# Minibinder substitutions against a prolyl 4-hydroxylase domain protein

The target was the prolyl 4-hydroxylase alpha subunit Fe(2+) 2OG dioxygenase domain-containing protein from leotiomyceta.

Target sequence: MMEDLQVTRYLEGQQYTNHYDWAANPAARNQTTNRETTFFAVLDVECASCGTRFPKISVDWGVEDERWCNLVDCAAQTELTVRAVAGSAVFWRNLHSDGTGDARTLHAGLPAVGGKKIGLNIWTRRGV

Starting binder: MRRRFDEIFGDDPVPRTGRRAAEIHRRILRALVRFLEPDEFIEIYIDELDDDNFLAVYRLRRRR

All structures and effects on binding described here came from computation, not from experiment.

## The 49–53 loop and its neighbors

The first mutant made three substitutions, R20Q, L49F and D50L, in the starting binder, which served as the template (the best design so far). Binder R20, in the helix, had formed a salt bridge with target E36. In the binder loop, L49 had rested against target I57 and R104, with a backbone hydrogen bond to the latter, and D50 had paired with the same arginine. Predicted binding was far worse than the template's. F49 kept only the contact with target I57, and both salt bridges disappeared. Losing the charge pairs was a plausible cause, though no single substitution could be blamed.

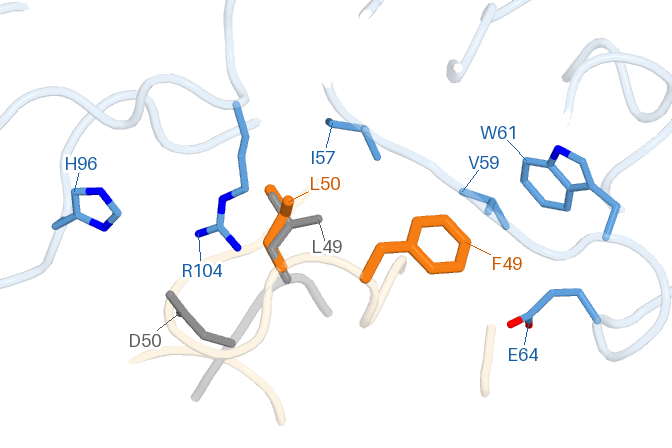
L49F and D50L near target I57, H96 and R104, with old side chains in gray, new ones in orange and target residues in blue. Throughout, dashed lines are the polar contacts of just the one model drawn; the text counts only contacts that most of the models share.

R20Q was next combined with Y45Q and D52S. Besides the salt bridge to target E36, this involved binder Y45, which lay against target W68 and L71, and binder D52, which hydrogen-bonded to target S97. Binding was expected to fall sharply relative to the template. The complex could not be modelled reliably, so any explanation, such as the loss of an aromatic ring from a hydrophobic patch, remained tentative.

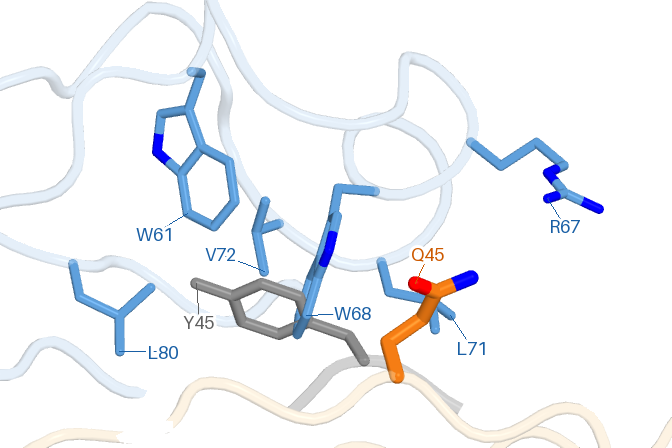
Y45Q among target R67, W68, L71 and V72.

D52N changed only the binder's partner for target S97, replacing an acid with its neutral amide. Against the target, it was predicted to perform far worse than the template. N52 lost the bond to the serine and made a backbone hydrogen bond to target R93 instead. Since the two side chains are nearly the same size, the result suggested a need for the carboxylate, a stronger hydrogen-bond acceptor.

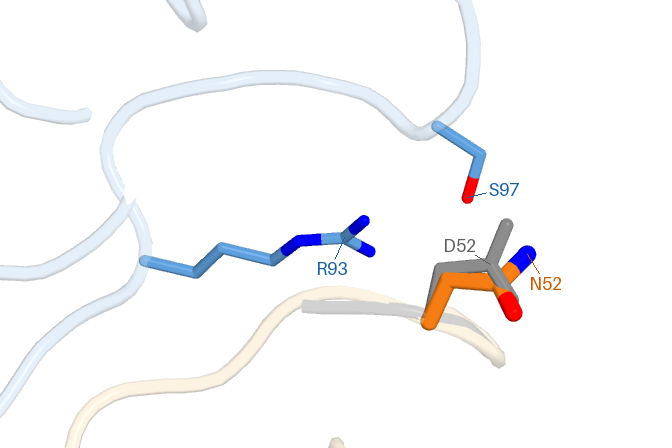
D52N beside target R93 and S97.

## Around target F91 and S97

H25F altered a binder helix position that had no consistent contact with the target. Relative to the template, it gave a much poorer predicted binder. No dependable bound structure emerged, and the contacts did not explain the loss.

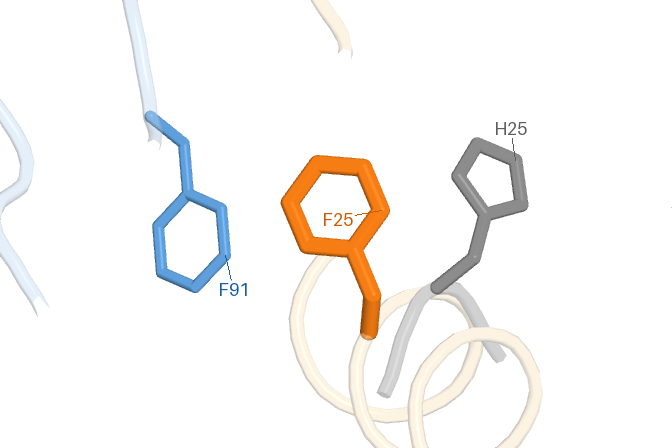
H25F near target F91, with the mutant overlaid on the earlier design's pose.

Y58N fell in the binder's third strand, where the tyrosine paired its backbone with target A89 and leaned on target A89 and F91. The computed result pointed to much looser binding than the template's. The mutant's placement was uncertain. Asparagine is small, polar and poorly suited to strands, so it may have weakened both the packing and the backbone pairing.

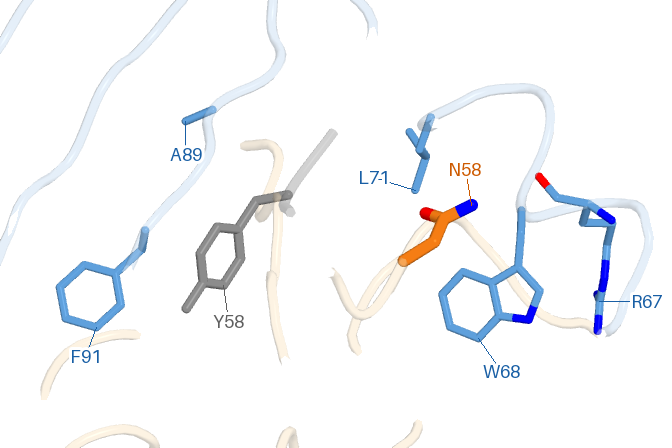
Y58N overlaid on the earlier design's pose, near target L71, A89 and F91.

D52E lengthened the binder side chain that hydrogen-bonded to target S97. The prediction was about the same as for the template, and the substitution was not kept. E52 still bonded to the serine. Together with D52N, this suggested that the acidic group mattered more than its exact reach.

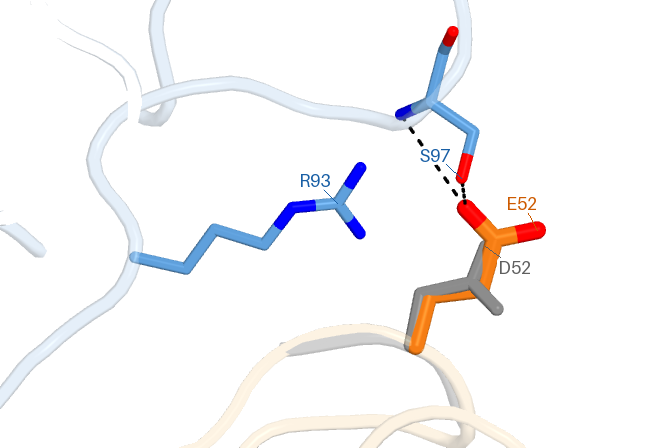
D52E beside target R93 and S97.

## The strands and loop near target R67, W68 and I57

Y45F removed the hydroxyl from the second-strand ring that sat against target W68 and L71. Binding was expected to stay level with the template, which was retained. F45 contacted target W68, V72 and L80, while binder E43 picked up contacts with target N70 and L71 and binder Y58 lost its packing against target F91. The hydroxyl appeared dispensable on this largely nonpolar surface.

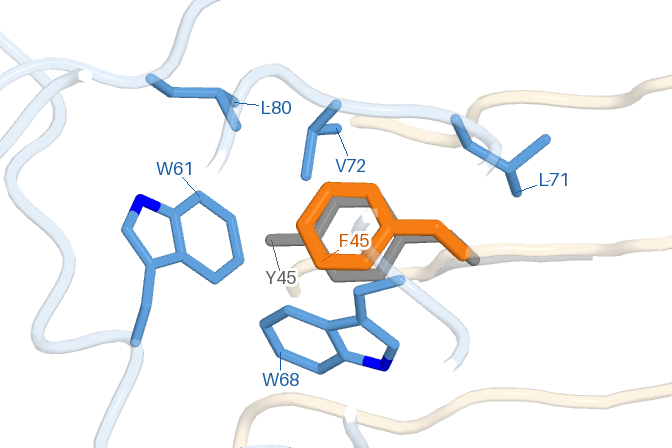
Y45F among target W68, L71, V72 and L80.

F5R replaced a first-strand ring that lay against target R67. In the model it performed on par with the template and was not adopted. R5 still lay along the target arginine despite their like charges, and binder R20 was no longer close to target R93. Arginines can stack on one another, which may have offset the repulsion.

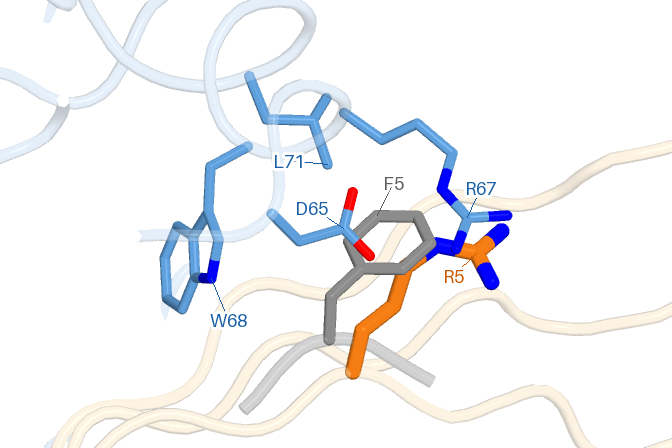
F5R near target D65, R67, W68 and L71.

L49S shortened the loop residue that contacted target I57 and R104. It made the design a far weaker predicted binder than the template. No bound arrangement could be trusted. Serine was probably too small and polar to cover the isoleucine and the aliphatic stem of the arginine as leucine had.

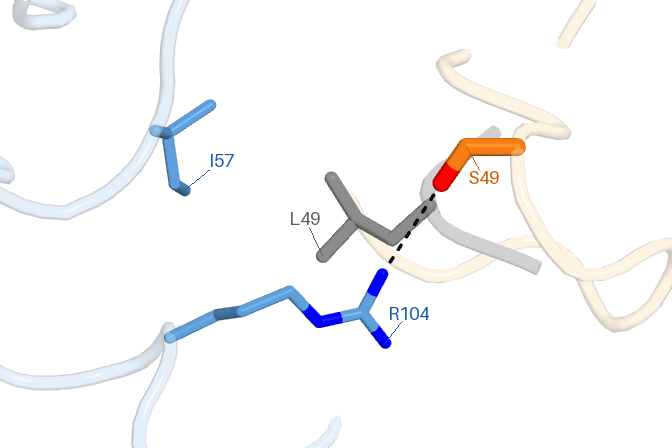
L49S beside target I57 and R104.

E7N changed a first-strand residue that only grazed target R67. Modelled binding was looser than the template's. N7 grazed the arginine too, so the contacts offered no explanation, although a longer-range attraction between opposite charges may have been lost.

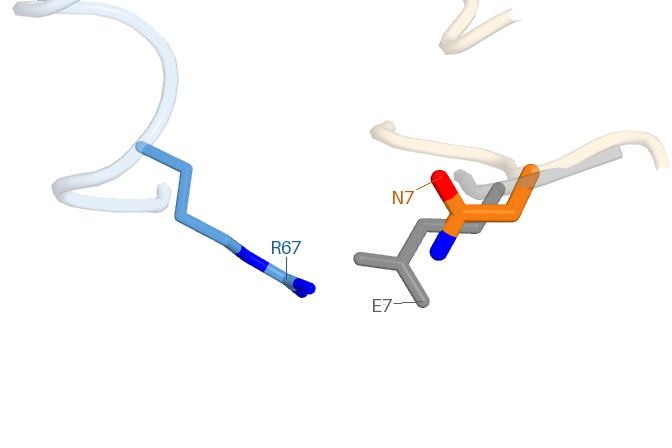
E7N beside target R67.

I44Q put a polar side chain at a second-strand position with no regular target contact. The prediction was far worse than for the template, and it yielded no reliable complex. Isoleucine favors strands and hydrophobic cores, so the damage may have been to the binder's own fold.

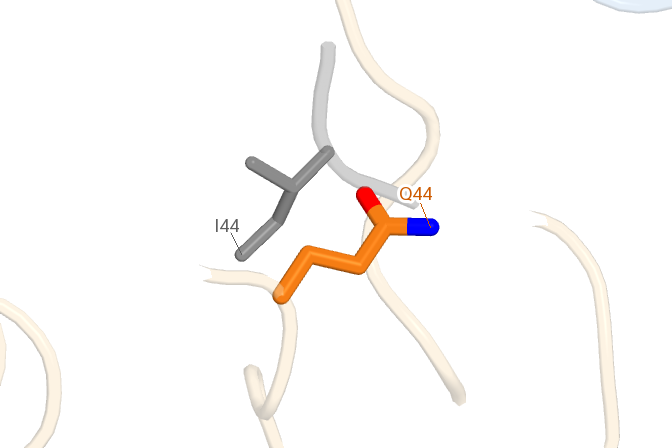
I44Q overlaid on the earlier design's pose, with no target residue near enough to be drawn.

## Across the binder's sheet and loops

The next mutant combined F5R, Y45F and Y58I, one in each strand. Binder F5 had touched target R67, binder Y45 had touched target W68 and L71, and binder Y58 had touched target A89 and F91. Binding was expected to increase, and this mutant became the template, carrying all three substitutions forward.

R5 stayed against target R67, and F45 contacted target R67, W68 and L71. I58 preserved the backbone pairing and packing with target A89 but reached target F39 in place of F91. Nearby, binder D52 and F54 gained backbone hydrogen bonds to target R93, and binder F54 also met target W92. A hydrophobic, strand-favoring isoleucine plausibly suited a site where asparagine had fared badly. However, although F5R and Y45F had each been neutral, Y58I was never tested alone, so the gain could only be assigned to the combination.

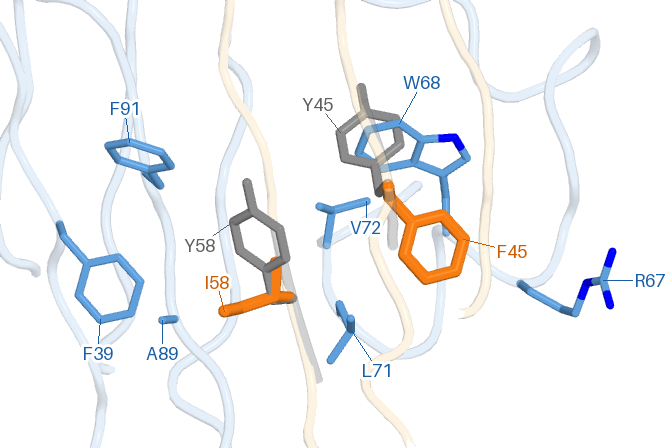
Y58I and Y45F with target F39, R67, W68, L71, A89 and F91.

R3K, L49E and L60I were then made together. Binder R3 had formed a salt bridge with target E64 and touched target V59 and W68, binder L49 had engaged target I57 and R104, and binder L60 had paired its backbone with target G87. The mutant's computed performance was far below the new template's. K3 and I60 preserved their predecessors' contacts, but E49 only brushed target R104, and binder N53 lost its hold on target R93 and L95. L49E was the likeliest cause, in keeping with L49S, though it was not isolated.

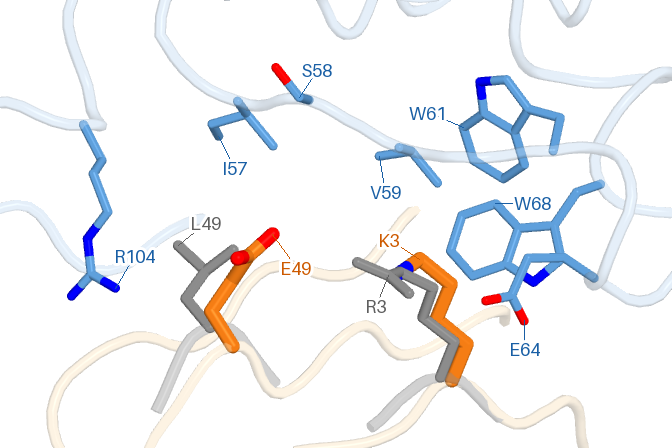
R3K and L49E with target I57, V59, E64, W68 and R104.

D52E was tried again on this template, where the aspartate bonded to target S97 and, through its backbone, to target R93. It gave an equivalent predicted binder and was not carried forward. E52 kept both interactions, again suggesting that either acid could serve.

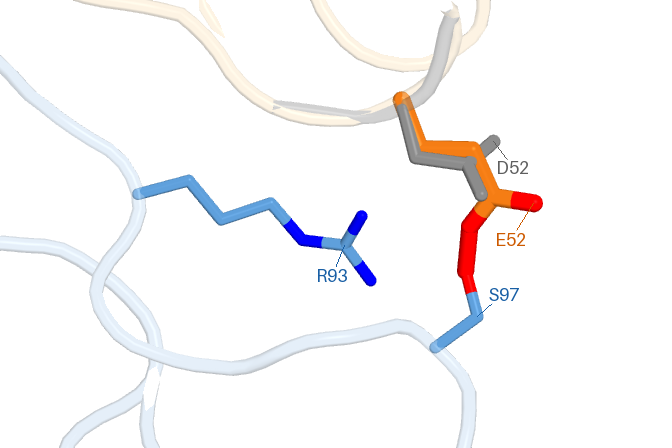
D52E with target R93 and S97.

I46V, L55M and R59K changed the second and third strands. Binder I46 had scarcely reached target W68, binder L55 had nestled among target F54, L80, V90 and W92, and binder R59 had lain against target L71 and S88. Binding was predicted to be much looser than the template's. The binder could not be placed with confidence. The hydrophobic pocket may have required leucine's branched shape, but the effects of the three substitutions could not be separated.

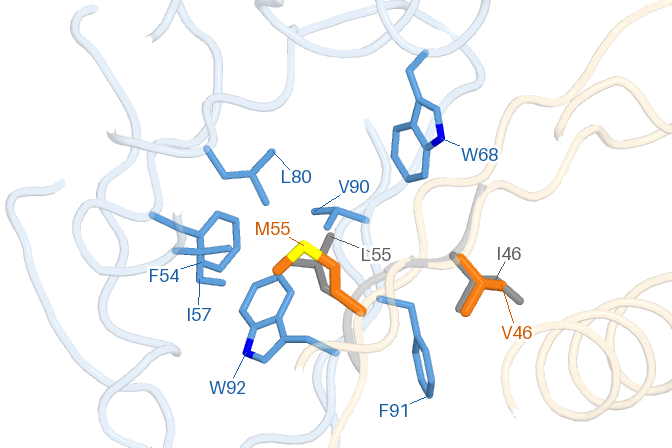
L55M and I46V with target F54, W68, L80, V90 and W92.

E43P introduced proline into the second strand, where the glutamate had made only marginal contact with target R67. The computed outcome was far worse than the template's. The binder shifted on the target, and P43 made no lasting contact. Binder L32, L36 and I44 met target F91, F39 and W68, respectively, while binder R3 lost target V59 and E64. Proline may have distorted the strand, but it also removed a negative charge near the target arginine.

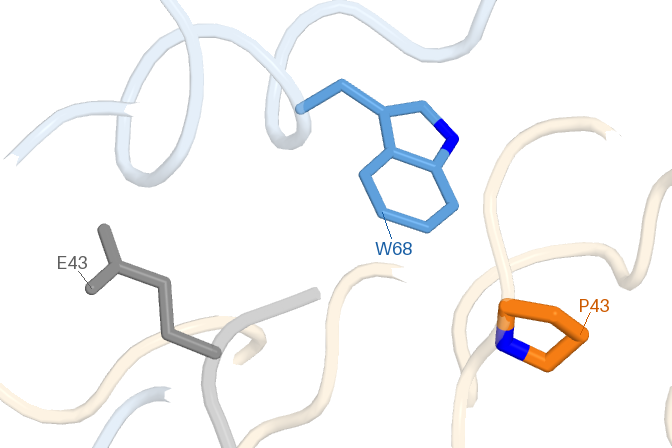
E43P near target W68, with the old binder overlaid on the new pose.

E43Q replaced the same glutamate near target R67 with a neutral side chain of similar shape. Binding was expected to drop steeply relative to the template, and no trustworthy complex was obtained. Since glutamine fits readily into strands, the lost charge was a plausible cause common to both mutants, although the slight direct contact did not account for so large an effect.

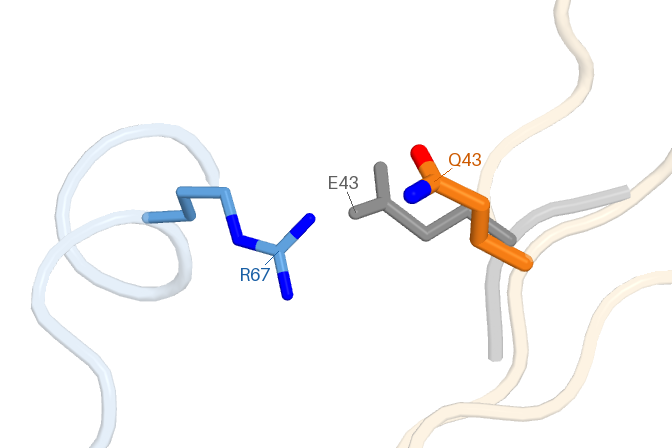
E43Q beside target R67.

## The helix and sheet around target F91

Another mutant combined A21R, D47E and F54L. Binder A21, in the helix, had no stable target contact, and binder D47 only skimmed target I57, V59 and W68. Binder F54 had lain against target F91, W92 and R93 and paired its backbone with that arginine. The mutant was predicted to perform far worse than the template. R21 found no steady partner, E47 touched target V59, and L54 kept the backbone bond but packed only against target F91. Reduced packing may have contributed, though the other substitutions could not be excluded.

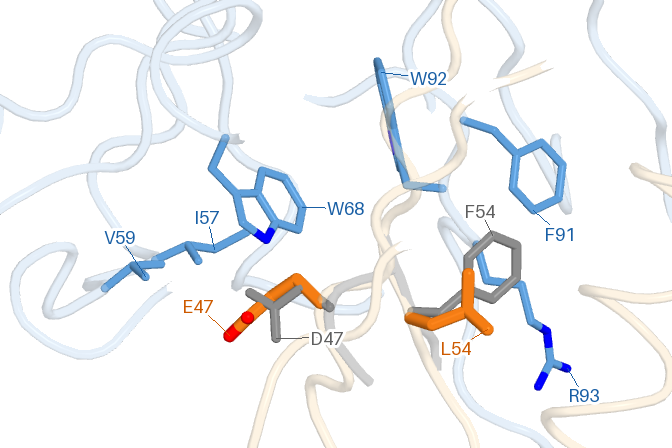
F54L and D47E with target V59, W68, F91, W92 and R93.

H25F was revisited on the current template, in which the histidine now touched target F91. Relative to the template, it made a better predicted binder and was kept. F25 also lay against target F91, and binder V57 gained contact with target W68. Binder D52 and F54 lost their backbone bonds to target R93, and binder F54 lost contact with target W92. A nonpolar ring probably matched the target phenylalanine better than histidine did. The same substitution had been strongly unfavorable in the starting binder, so its value apparently depended on the strand substitutions, perhaps because replacing binder Y58 left room beside target F91.

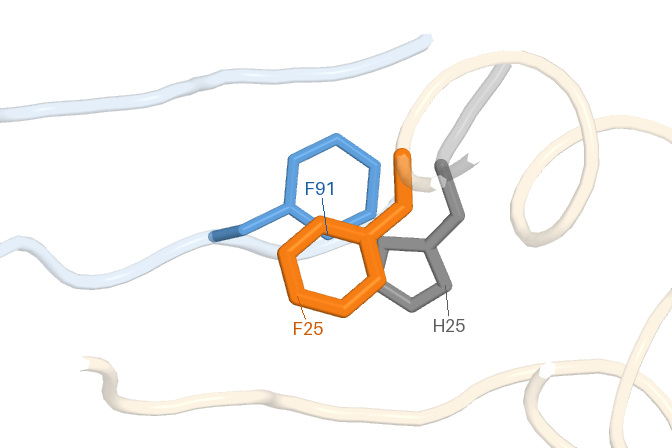
H25F beside target F91.

## The whole interface

The best design carried F5R, H25F, Y45F and Y58I. It was predicted to bind far better than the starting binder, with a confidently modelled interface.

Final binder: MRRRRDEIFGDDPVPRTGRRAAEIFRRILRALVRFLEPDEFIEIFIDELDDDNFLAVIRLRRRR

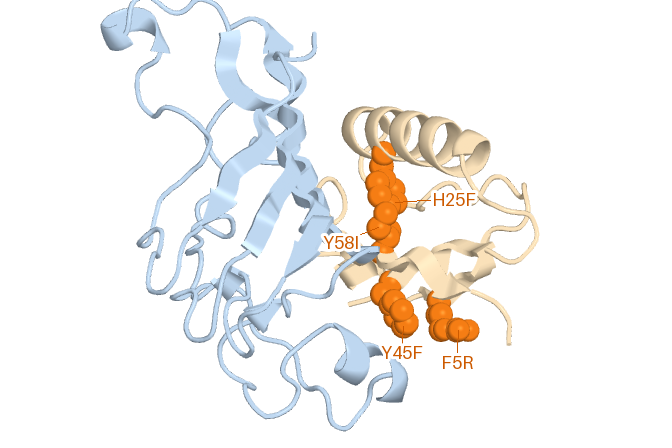
The final complex, with the target in pale blue, the binder in pale orange and the side chains that differ from the start as orange spheres.

The predictions favored a binder strand that paired its backbone with the target, through binder A56, I58 and L60 opposite target F91, A89 and G87. Hydrophobic side chains surrounded this pairing. Binder L55 filled the pocket of target F54, L80, V90 and W92, and binder I24, F25, I28 and F54 gathered around target F91. Isoleucine at binder position 58 reached target F39, and either tyrosine or phenylalanine at position 45 covered target W68.

In the binder loop, the predictions favored leucine at position 49 against target I57 and R104, and an acid at position 52 for target S97. The best design also kept the hydrogen bonds of binder N53 and the salt bridges from binder R3, R20 and D50 to target E64, E36 and R104, though none of these was tested alone.

The changes to avoid, by these predictions, were small polar residues at binder positions 49 and 58, a polar replacement for I44, and removal of the acids at positions 7, 43 and 52, even where direct contact was slight. Phenylalanine at position 25 was favored only once the three strand substitutions were in place.